# Mutational analysis of a nanobody interface with a *Paenibacillus* NlpC family hydrolase

The starting design is a 114-residue nanobody (VHH) modelled against a cell wall-associated NlpC family hydrolase from *Paenibacillus*, which it meets mainly through CDR1 and CDR2.

Target sequence: MNQVLGTPYLWGGTTKAGFDCSGFILYVLKKFNVDDLPRTSQSQAKVGTPVAKENLRSGDLVFFNTFGNGISHAGIYLGDDQFAHSSSSKGVSISKLSERYYKDRYVTARRVVDKESYLSMVN

Starting design: QVQLVESGGGLVQAEGSLRLSCLVSGDLYGSYTLGWYRQAPGKQREFVARIYVVGITEYADSVRGRFTISKDNSKKTLYLQMGSLQPEDTAVYYCRLNYRRSYWGQGTQVTVSS

Here is the predicted structure of the unmutated complex.
């Protein structure tokens, strides 16, 4: 059981000792045969297929420009307007895409879980 | 048509353990969430635990560390493992599926005696 909410932020972290934003994504998606993602959020934003916001599904990656100079934050979509992420202020937490802060900083989304892995995830 | 059937409730002594099951029938698509809620007599129904499709779990503070939610997709079953049970855990426990709307089971009674 992955009880990861509340895990502290750690720059460079990829384990339950601490996660940065892109490291958290690597950890969560590993069990769905997604184990070749790049290490940084900037690189993660360029892989897979682009997804329009209205077509998001669980496991899709969402990307934000939080510093004003390009992709600087990422999370994993959970459904129902929600995404999970590791932020420097709260560690691993769940936020809403419609929350003003994230709505204003939203850049793009990427689908990286293939059809068979997605079916196994949901079924 | 989604249907939810809870089982596993019963009478248990304080500090005891119980595992609830919820059989989920019907076709599941999309980004659903499965969870457990409970309602004690005279009280509002309250959140207990939730599991997201990607496997992330969420717990009410009152049960964190004592209860574990899990699912087995091959058996179409959601579980709630309840440990260190106390009389205040006495309630009817409901399985919930949320996908565009909520689907609820009929509930299963859990009674914790002191």

Numbering runs sequentially along each chain and follows no antibody scheme. All structures and outcomes express how a prediction model sees the interface; none was measured in a laboratory.

In CDR2, binder Tyr52 rests on target Leu78 and Ile94, while Val53 and Val54 lie against target Ser58 and helical residues including Met121. Binder Ile56, Glu58 and Tyr59 cover the target's N-terminal loop from Gln3 to Leu5. In CDR1, Ser31 hydrogen-bonds to target Ser58, and Tyr32 to the backbone of target Val122. Framework residues Lys71, Asn73 and Lys76 add hydrogen bonds near the target's C-terminus.

Each design below is made from, and compared with, the best design so far, termed the parent.

## 1. p.Val54Thr

The mutation p.Val54Thr is predicted to be strongly deleterious. The CDR2 valine contacts target Val28, Ser58 and Met121, whereas the threonine design cannot be placed reliably. Threonine has nearly the same shape but exchanges a methyl for a hydroxyl, suggesting that this largely hydrophobic site tolerates polarity poorly. Valine is retained.

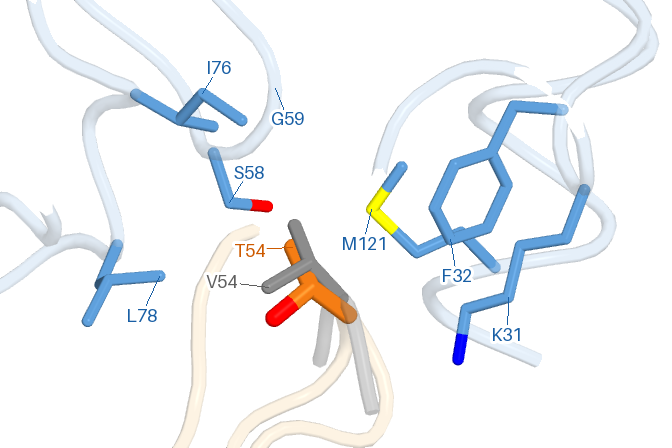
The p.Val54Thr site, with the old side chain in gray, the new in orange, and target residues including Phe32, Ser58 and Met121 in blue. In every panel, a dashed line is a polar contact in that particular model; the discussion ignores those that don't recur across predictions.

## 2. p.Asn98Trp

With p.Asn98Trp, the predicted effect is neutral. Asn98, in CDR3, only grazes target Asp80, while tryptophan lies against it and forms a hydrogen bond. The added contact with this loop brings no evident advantage, and the parent is unchanged.

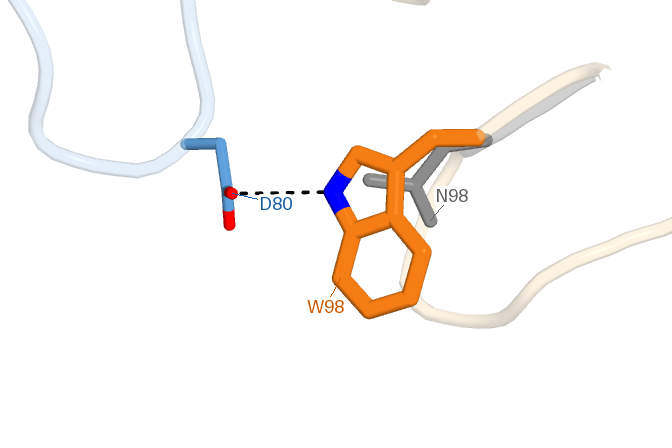
The p.Asn98Trp mutation beside target Asp80.

## 3. p.Tyr52Leu

The p.Tyr52Leu design scores far below the parent and is discarded. Tyrosine covers the target strand residues Leu78 and Ile94, but with leucine no dependable binding arrangement emerges. Hydrophobicity alone seems insufficient at this CDR2 position, which probably needs the broad face of an aromatic ring.

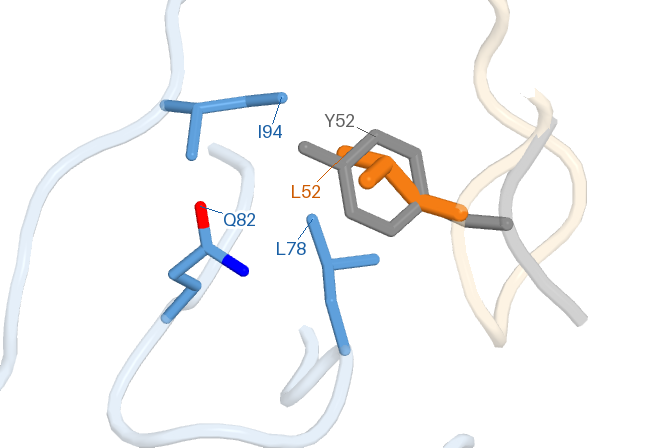
The p.Tyr52Leu variant laid onto the parent's pose, with target Leu78, Gln82 and Ile94.

## 4. p.Ser31Asp + p.Tyr52Phe

Together, p.Ser31Asp + p.Tyr52Phe are predicted to be beneficial, and this design becomes the parent. Asp31 keeps serine's hydrogen bonds to the backbone and side chain of target Ser58, adds one to Tyr118, and fits against Arg57, Ser58 and Gly79. Binder Phe52 preserves the ring's contacts with target Leu78 and Ile94 and also meets Gln82.

The improvement comes despite binder Val54 losing target Val28, and framework Lys71 and Asn73 losing bonds to the backbone of target Met121 and Ser120, respectively. Because the mutations arrive together, neither can be credited alone.

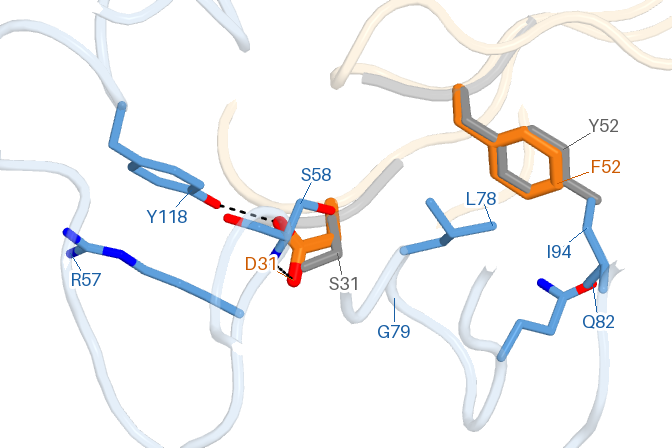
The p.Ser31Asp + p.Tyr52Phe sites, with target Arg57, Ser58, Leu78, Gln82, Ile94 and Tyr118.

## 5. p.Ile56Val

The design carrying p.Ile56Val is expected to be a much weaker binder. Isoleucine in CDR2 contacts target Val4 and Leu5; valine keeps Leu5 but exchanges Val4 for Leu78. Binder Val54 and Asn73 recover their lost contacts without rescuing the design. Isoleucine's particular fit against the N-terminal loop may be what matters, and it stays.

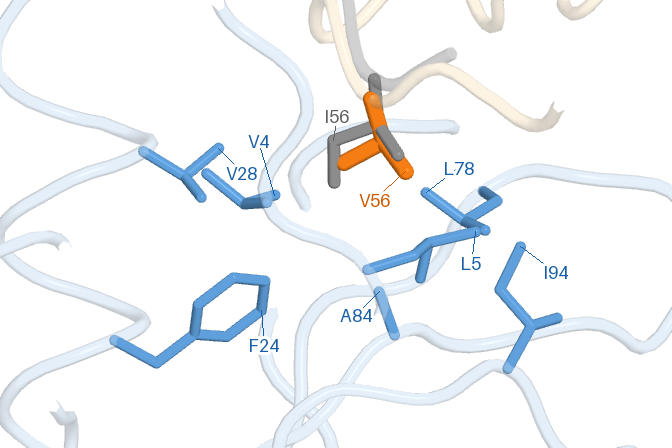
The p.Ile56Val mutation among target residues including Val4, Leu5 and Leu78.

## 6. p.Asp31Leu

By the score, p.Asp31Leu is greatly inferior, and it is not kept. Aspartate in CDR1 hydrogen-bonds to target Ser58 and Tyr118, whereas the leucine design has no reliable placement. Leucine is similarly branched but its side chain cannot form hydrogen bonds, which plausibly accounts for the loss.

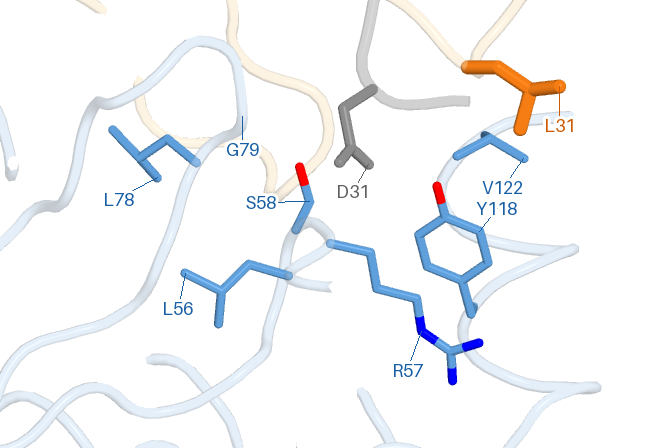
The p.Asp31Leu variant superimposed on the parent's pose, near target Arg57, Ser58 and Tyr118.

## 7. p.Gly30Arg + p.Asp31Asn

The p.Gly30Arg + p.Asp31Asn design is predicted to bind far more weakly, so the parent stands. Arg30, like glycine, only skims target Tyr118 and Val122. Asn31 retains contact with target Arg57 and the hydrogen bonds to Ser58, but loses the Tyr118 bond and the packing against Ser58 and Gly79. Removing a negative charge and adding a positive one near target Arg57 could both be unfavorable; their effects are not separated.

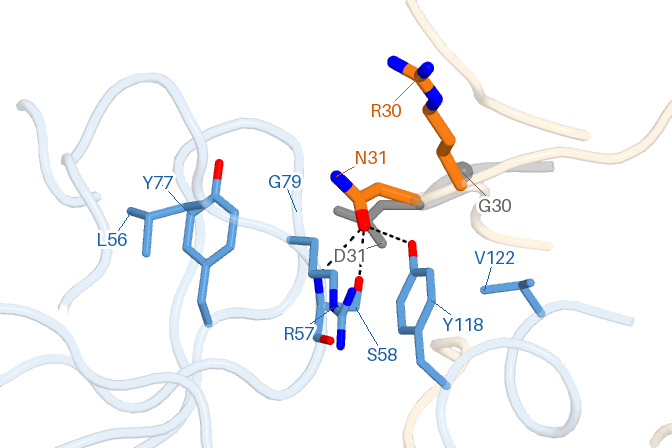
The p.Gly30Arg + p.Asp31Asn sites, with target Arg57, Ser58, Gly79, Tyr118 and Val122.

## 8. p.Gly55Ser + p.Ile56Lys

Combining p.Gly55Ser + p.Ile56Lys is predicted to be highly deleterious. In the parent, Gly55 brushes target Asn2 and Ile56 rests on target Val4 and Leu5; the mutant's position is uncertain. Lysine may bring charge into a hydrophobic site, or serine may restrict a CDR2 conformation that glycine permits. Neither is carried forward.

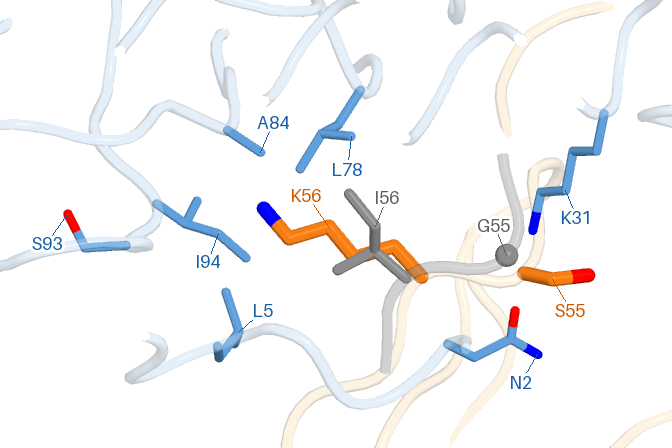
The p.Gly55Ser + p.Ile56Lys variant laid onto the parent's pose, with target Asn2, Leu5, Leu78 and Ile94.

## 9. p.Glu58Asp

The p.Glu58Asp design scores above the parent and replaces it. Aspartate contacts target Leu5 as glutamate does, keeping the charge on a side chain one methylene shorter. The new interaction lies elsewhere in CDR2, where Arg50 hydrogen-bonds to target Gln82. The benefit may therefore be indirect, with the shorter acid helping to position the arginine.

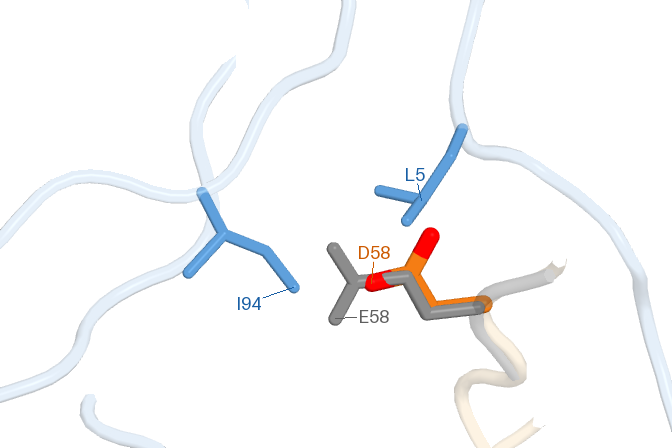
The p.Glu58Asp mutation beside target Leu5 and Ile94.

## 10. p.Gly30Tyr

Introducing p.Gly30Tyr leaves the score essentially level, and glycine remains. Despite its bulk, tyrosine makes the same marginal contact with target Tyr118 and Val122. Framework Lys71 regains its bond to the backbone of target Met121, with no clear benefit. This CDR1 position appears peripheral to the interface.

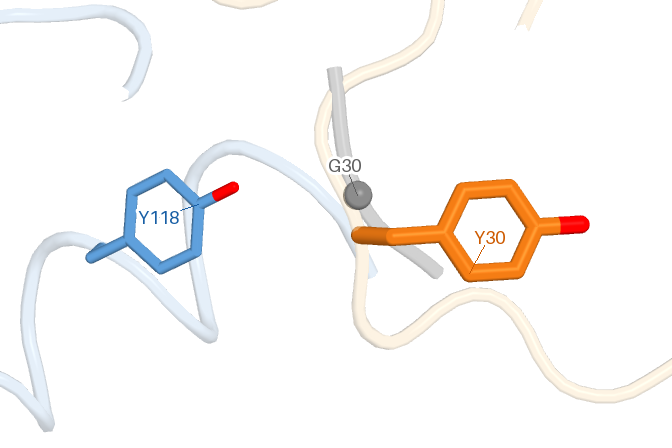
The p.Gly30Tyr mutation with target Tyr118.

## 11. p.Asp31Phe

A much weaker binder is expected from p.Asp31Phe, which is set aside. Phenylalanine gives up aspartate's network with target Arg57, Ser58, Gly79 and Tyr118 and settles against Val122. Binder Tyr32 and Val53 lose their own contacts with that valine, although Val53 gains target Ser58. The ring thus seems both to remove a polar anchor and to displace its neighbors.

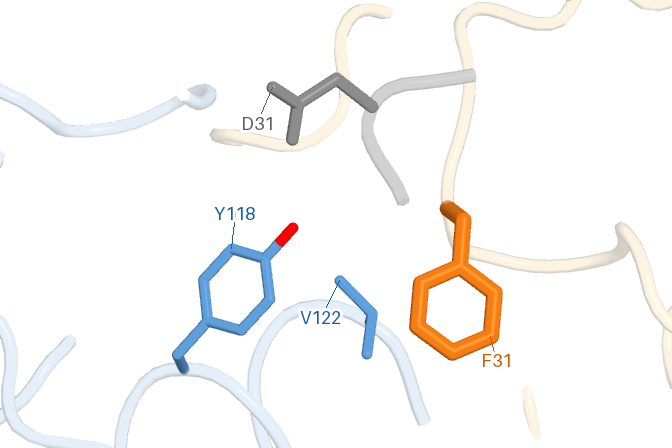
The p.Asp31Phe site with the parent laid onto the new pose, showing target Tyr118 and Val122.

## 12. p.Val54Leu

With p.Val54Leu, the nanobody is predicted to bind more tightly, and the mutation is carried forward. The parent's valine contacts target Phe32, Ser58 and Met121. Leucine leaves Ser58, keeps Phe32 and Met121, and reaches Val28, Ile76 and Leu78. Its extra carbon probably fills the hydrophobic pocket between the target's helices and strands more completely. Binder Asp31 also gains packing against target Tyr118.

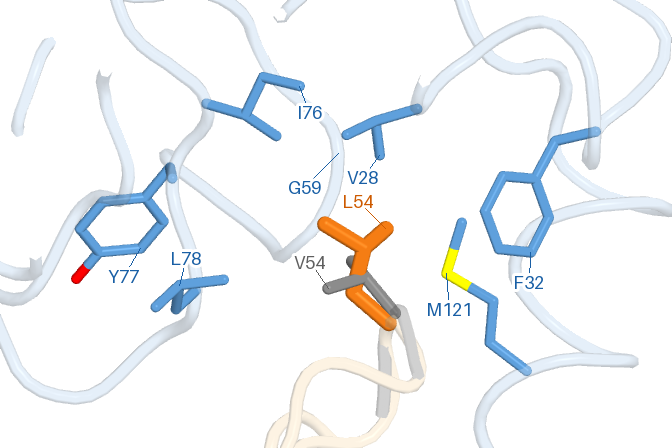
The p.Val54Leu mutation amid target Val28, Phe32, Ile76, Leu78 and Met121.

## 13. p.Tyr32Ile

The p.Tyr32Ile design is inferior by the score. Tyrosine in CDR1 leans on target Val122 and hydrogen-bonds to its backbone, whereas isoleucine makes no persistent contact, presumably lacking both the reach and the hydroxyl. Binder Leu54 also trades target Val28 and Leu78 for Gly59, and binder Val53 picks up target Ser58. Tyrosine is kept.

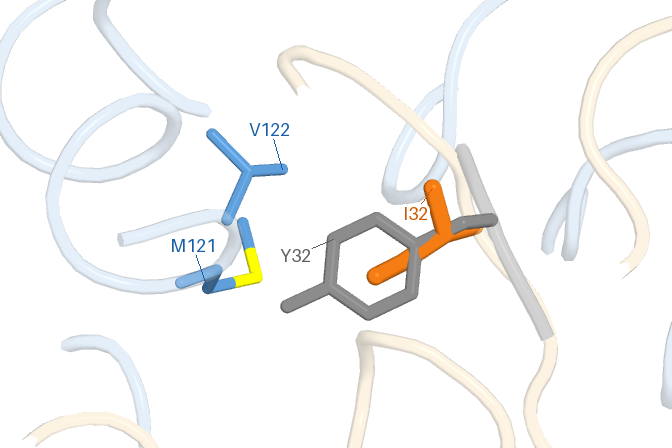
The p.Tyr32Ile mutation next to target Met121 and Val122.

## 14. p.Val53Gln

The mutation p.Val53Gln scores far below the parent and is dropped. Glutamine contacts target Met121 and Val122 just as valine does, so its partners alone do not explain the result. Nearby, binder Tyr32 loses its packing against target Val122, and binder Leu54 exchanges target Val28 for Gly59. A longer, polar side chain may suit this nonpolar surface poorly and unsettle adjacent residues.

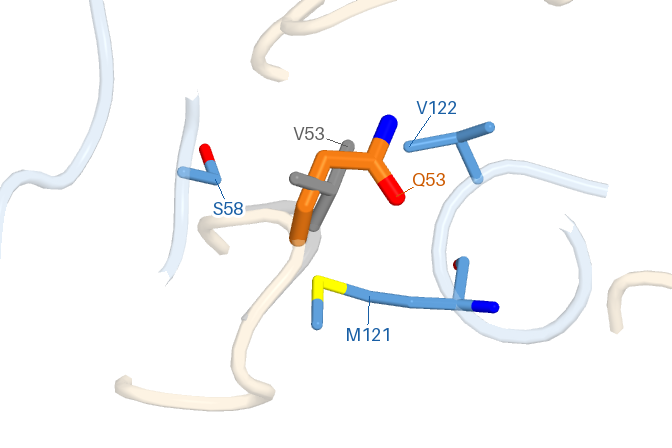
The p.Val53Gln mutation with target Ser58, Met121 and Val122.

## 15. p.Arg50Glu + p.Phe52Tyr

Weaker binding is predicted for p.Arg50Glu + p.Phe52Tyr, and the parent is retained. Glu50 loses arginine's hydrogen bond to target Gln82 and finds no lasting partner. Tyr52 bonds to Gln82 instead, while still covering target Leu78 and Ile94. Binder Leu54 loses target Val28 and Leu78, and new contacts at binder positions 31, 53 and 54 do not compensate. The charge reversal is a plausible cause, but cannot be distinguished from the added hydroxyl.

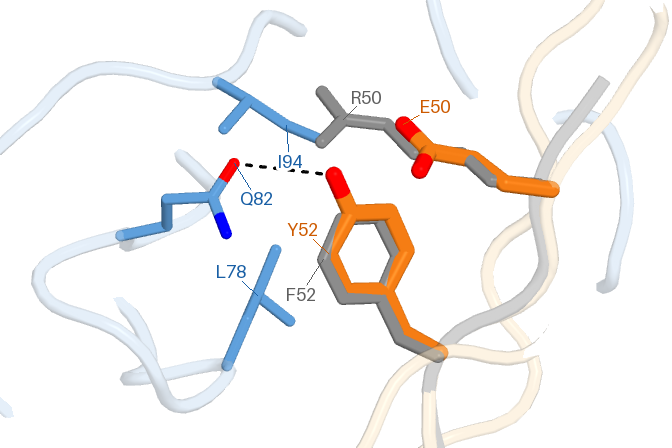
The p.Arg50Glu + p.Phe52Tyr sites, with target Leu78, Gln82 and Ile94.

## 16. p.Asp31Leu

Repeated on a parent that now carries Leu54 and Asp58, p.Asp31Leu is again predicted to be strongly deleterious. This time the complex can be modelled, and leucine behaves like phenylalanine: it abandons the hydrogen bonds to target Ser58 and Tyr118 and contacts Val122, which binder Tyr32 and Val53 both lose. The revised CDR2 apparently cannot replace the polar anchor, and aspartate stays.

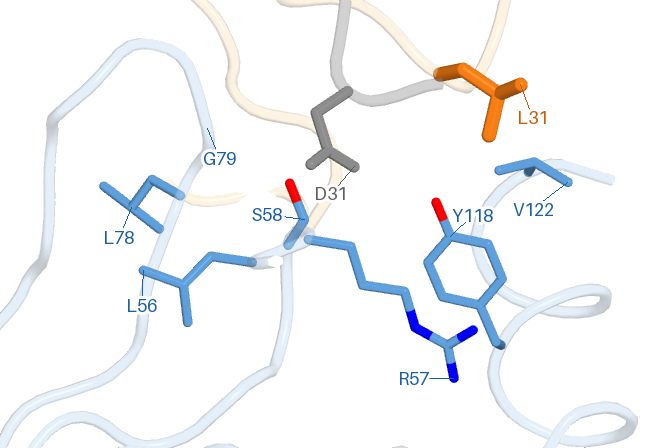
The p.Asp31Leu mutation with target Arg57, Ser58, Tyr118 and Val122.

## 17. p.Ile56Met

The p.Ile56Met design is expected to bind much more weakly and is not adopted. Methionine keeps target Leu5 and extends to Leu78, Ala84 and Ile94, but loses Val4, as valine does at this position. Binder Tyr32 also parts from target Val122, and binder Val53 from target Met121. Reaching more residues seems to count for less than matching isoleucine's shape.

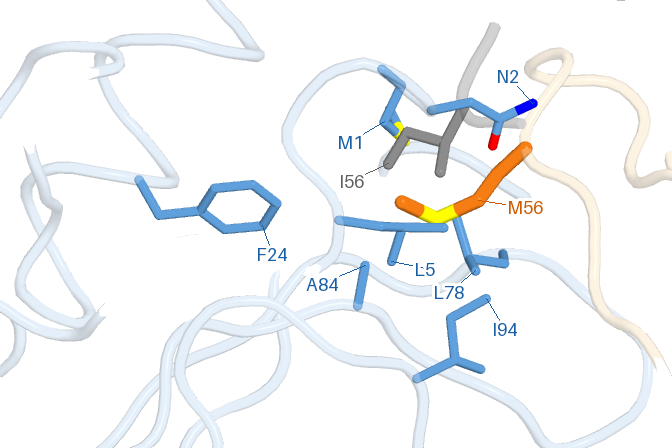
The p.Ile56Met mutation among target Leu5, Leu78, Ala84 and Ile94.

## 18. p.Tyr32Arg + p.Leu54Phe

The pair p.Tyr32Arg + p.Leu54Phe is far inferior by the score, leaving the parent in place. There, Tyr32 holds target Val122 and Leu54 occupies the hydrophobic pocket; the mutant yields no trustworthy pose. Phenylalanine may be too bulky for the pocket, arginine may fail to reproduce tyrosine's contacts, or both.

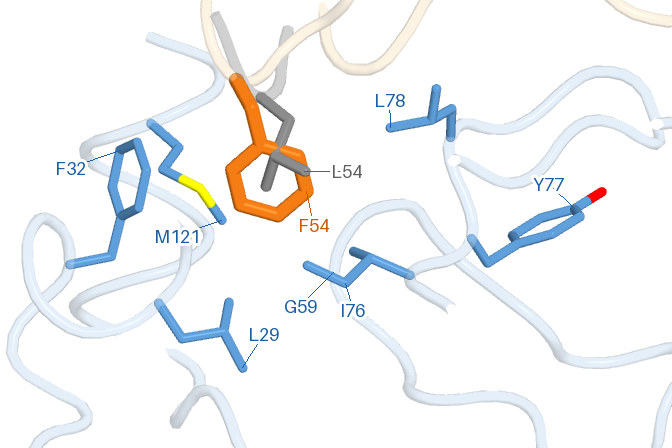
The p.Leu54Phe mutation with target Phe32, Ile76, Leu78 and Met121.

## The best design and what the target favors

The best design is design 12, which carries p.Ser31Asp + p.Tyr52Phe + p.Val54Leu + p.Glu58Asp. It scores far above the starting design, and its interface is predicted with confidence.

Final design: QVQLVESGGGLVQAEGSLRLSCLVSGDLYGDYTLGWYRQAPGKQREFVARIFVLGITDYADSVRGRFTISKDNSKKTLYLQMGSLQPEDTAVYYCRLNYRRSYWGQGTQVTVSS

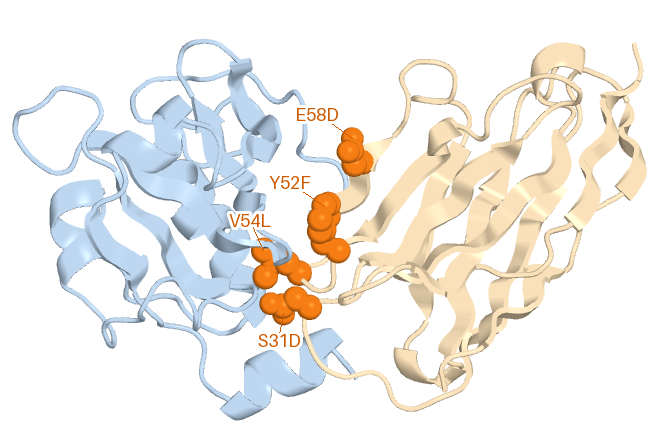
The whole final complex, with the target in pale blue, the binder in pale orange, and side chains that differ from the start as orange spheres.

The predictions favor a closely fitted hydrophobic core in CDR2. Binder position 54 does best with leucine, in the pocket formed by target Val28, Phe32, Ile76, Leu78 and Met121. Position 52 favors an aromatic ring over target Leu78 and Ile94, although phenylalanine and tyrosine are never compared in isolation. Position 53 favors compact, nonpolar valine against target Met121 and Val122, and position 56 favors isoleucine against target Val4 and Leu5.

Polar contacts surround this core in the model. Binder Asp31 bonds to target Tyr118 and the Ser58 backbone, beside the positively charged Arg57, and binder Tyr32 bonds to the backbone of target Val122. Aspartate is preferred to glutamate at binder position 58, accompanied by a bond from Arg50 to target Gln82. Further hydrogen bonds join binder Thr57 to target Asn2 and binder Asn98 to target Asp80.

The predictions disfavor hydrophobic residues at binder position 31, polar residues at 53 or 54, aliphatic replacements for the rings at 32 and 52, and even conservative changes at 56. Large aromatics at 30 or 98 offer no evident gain. Overall, they favor side chains that match each site in shape and polarity over those that merely add contacts.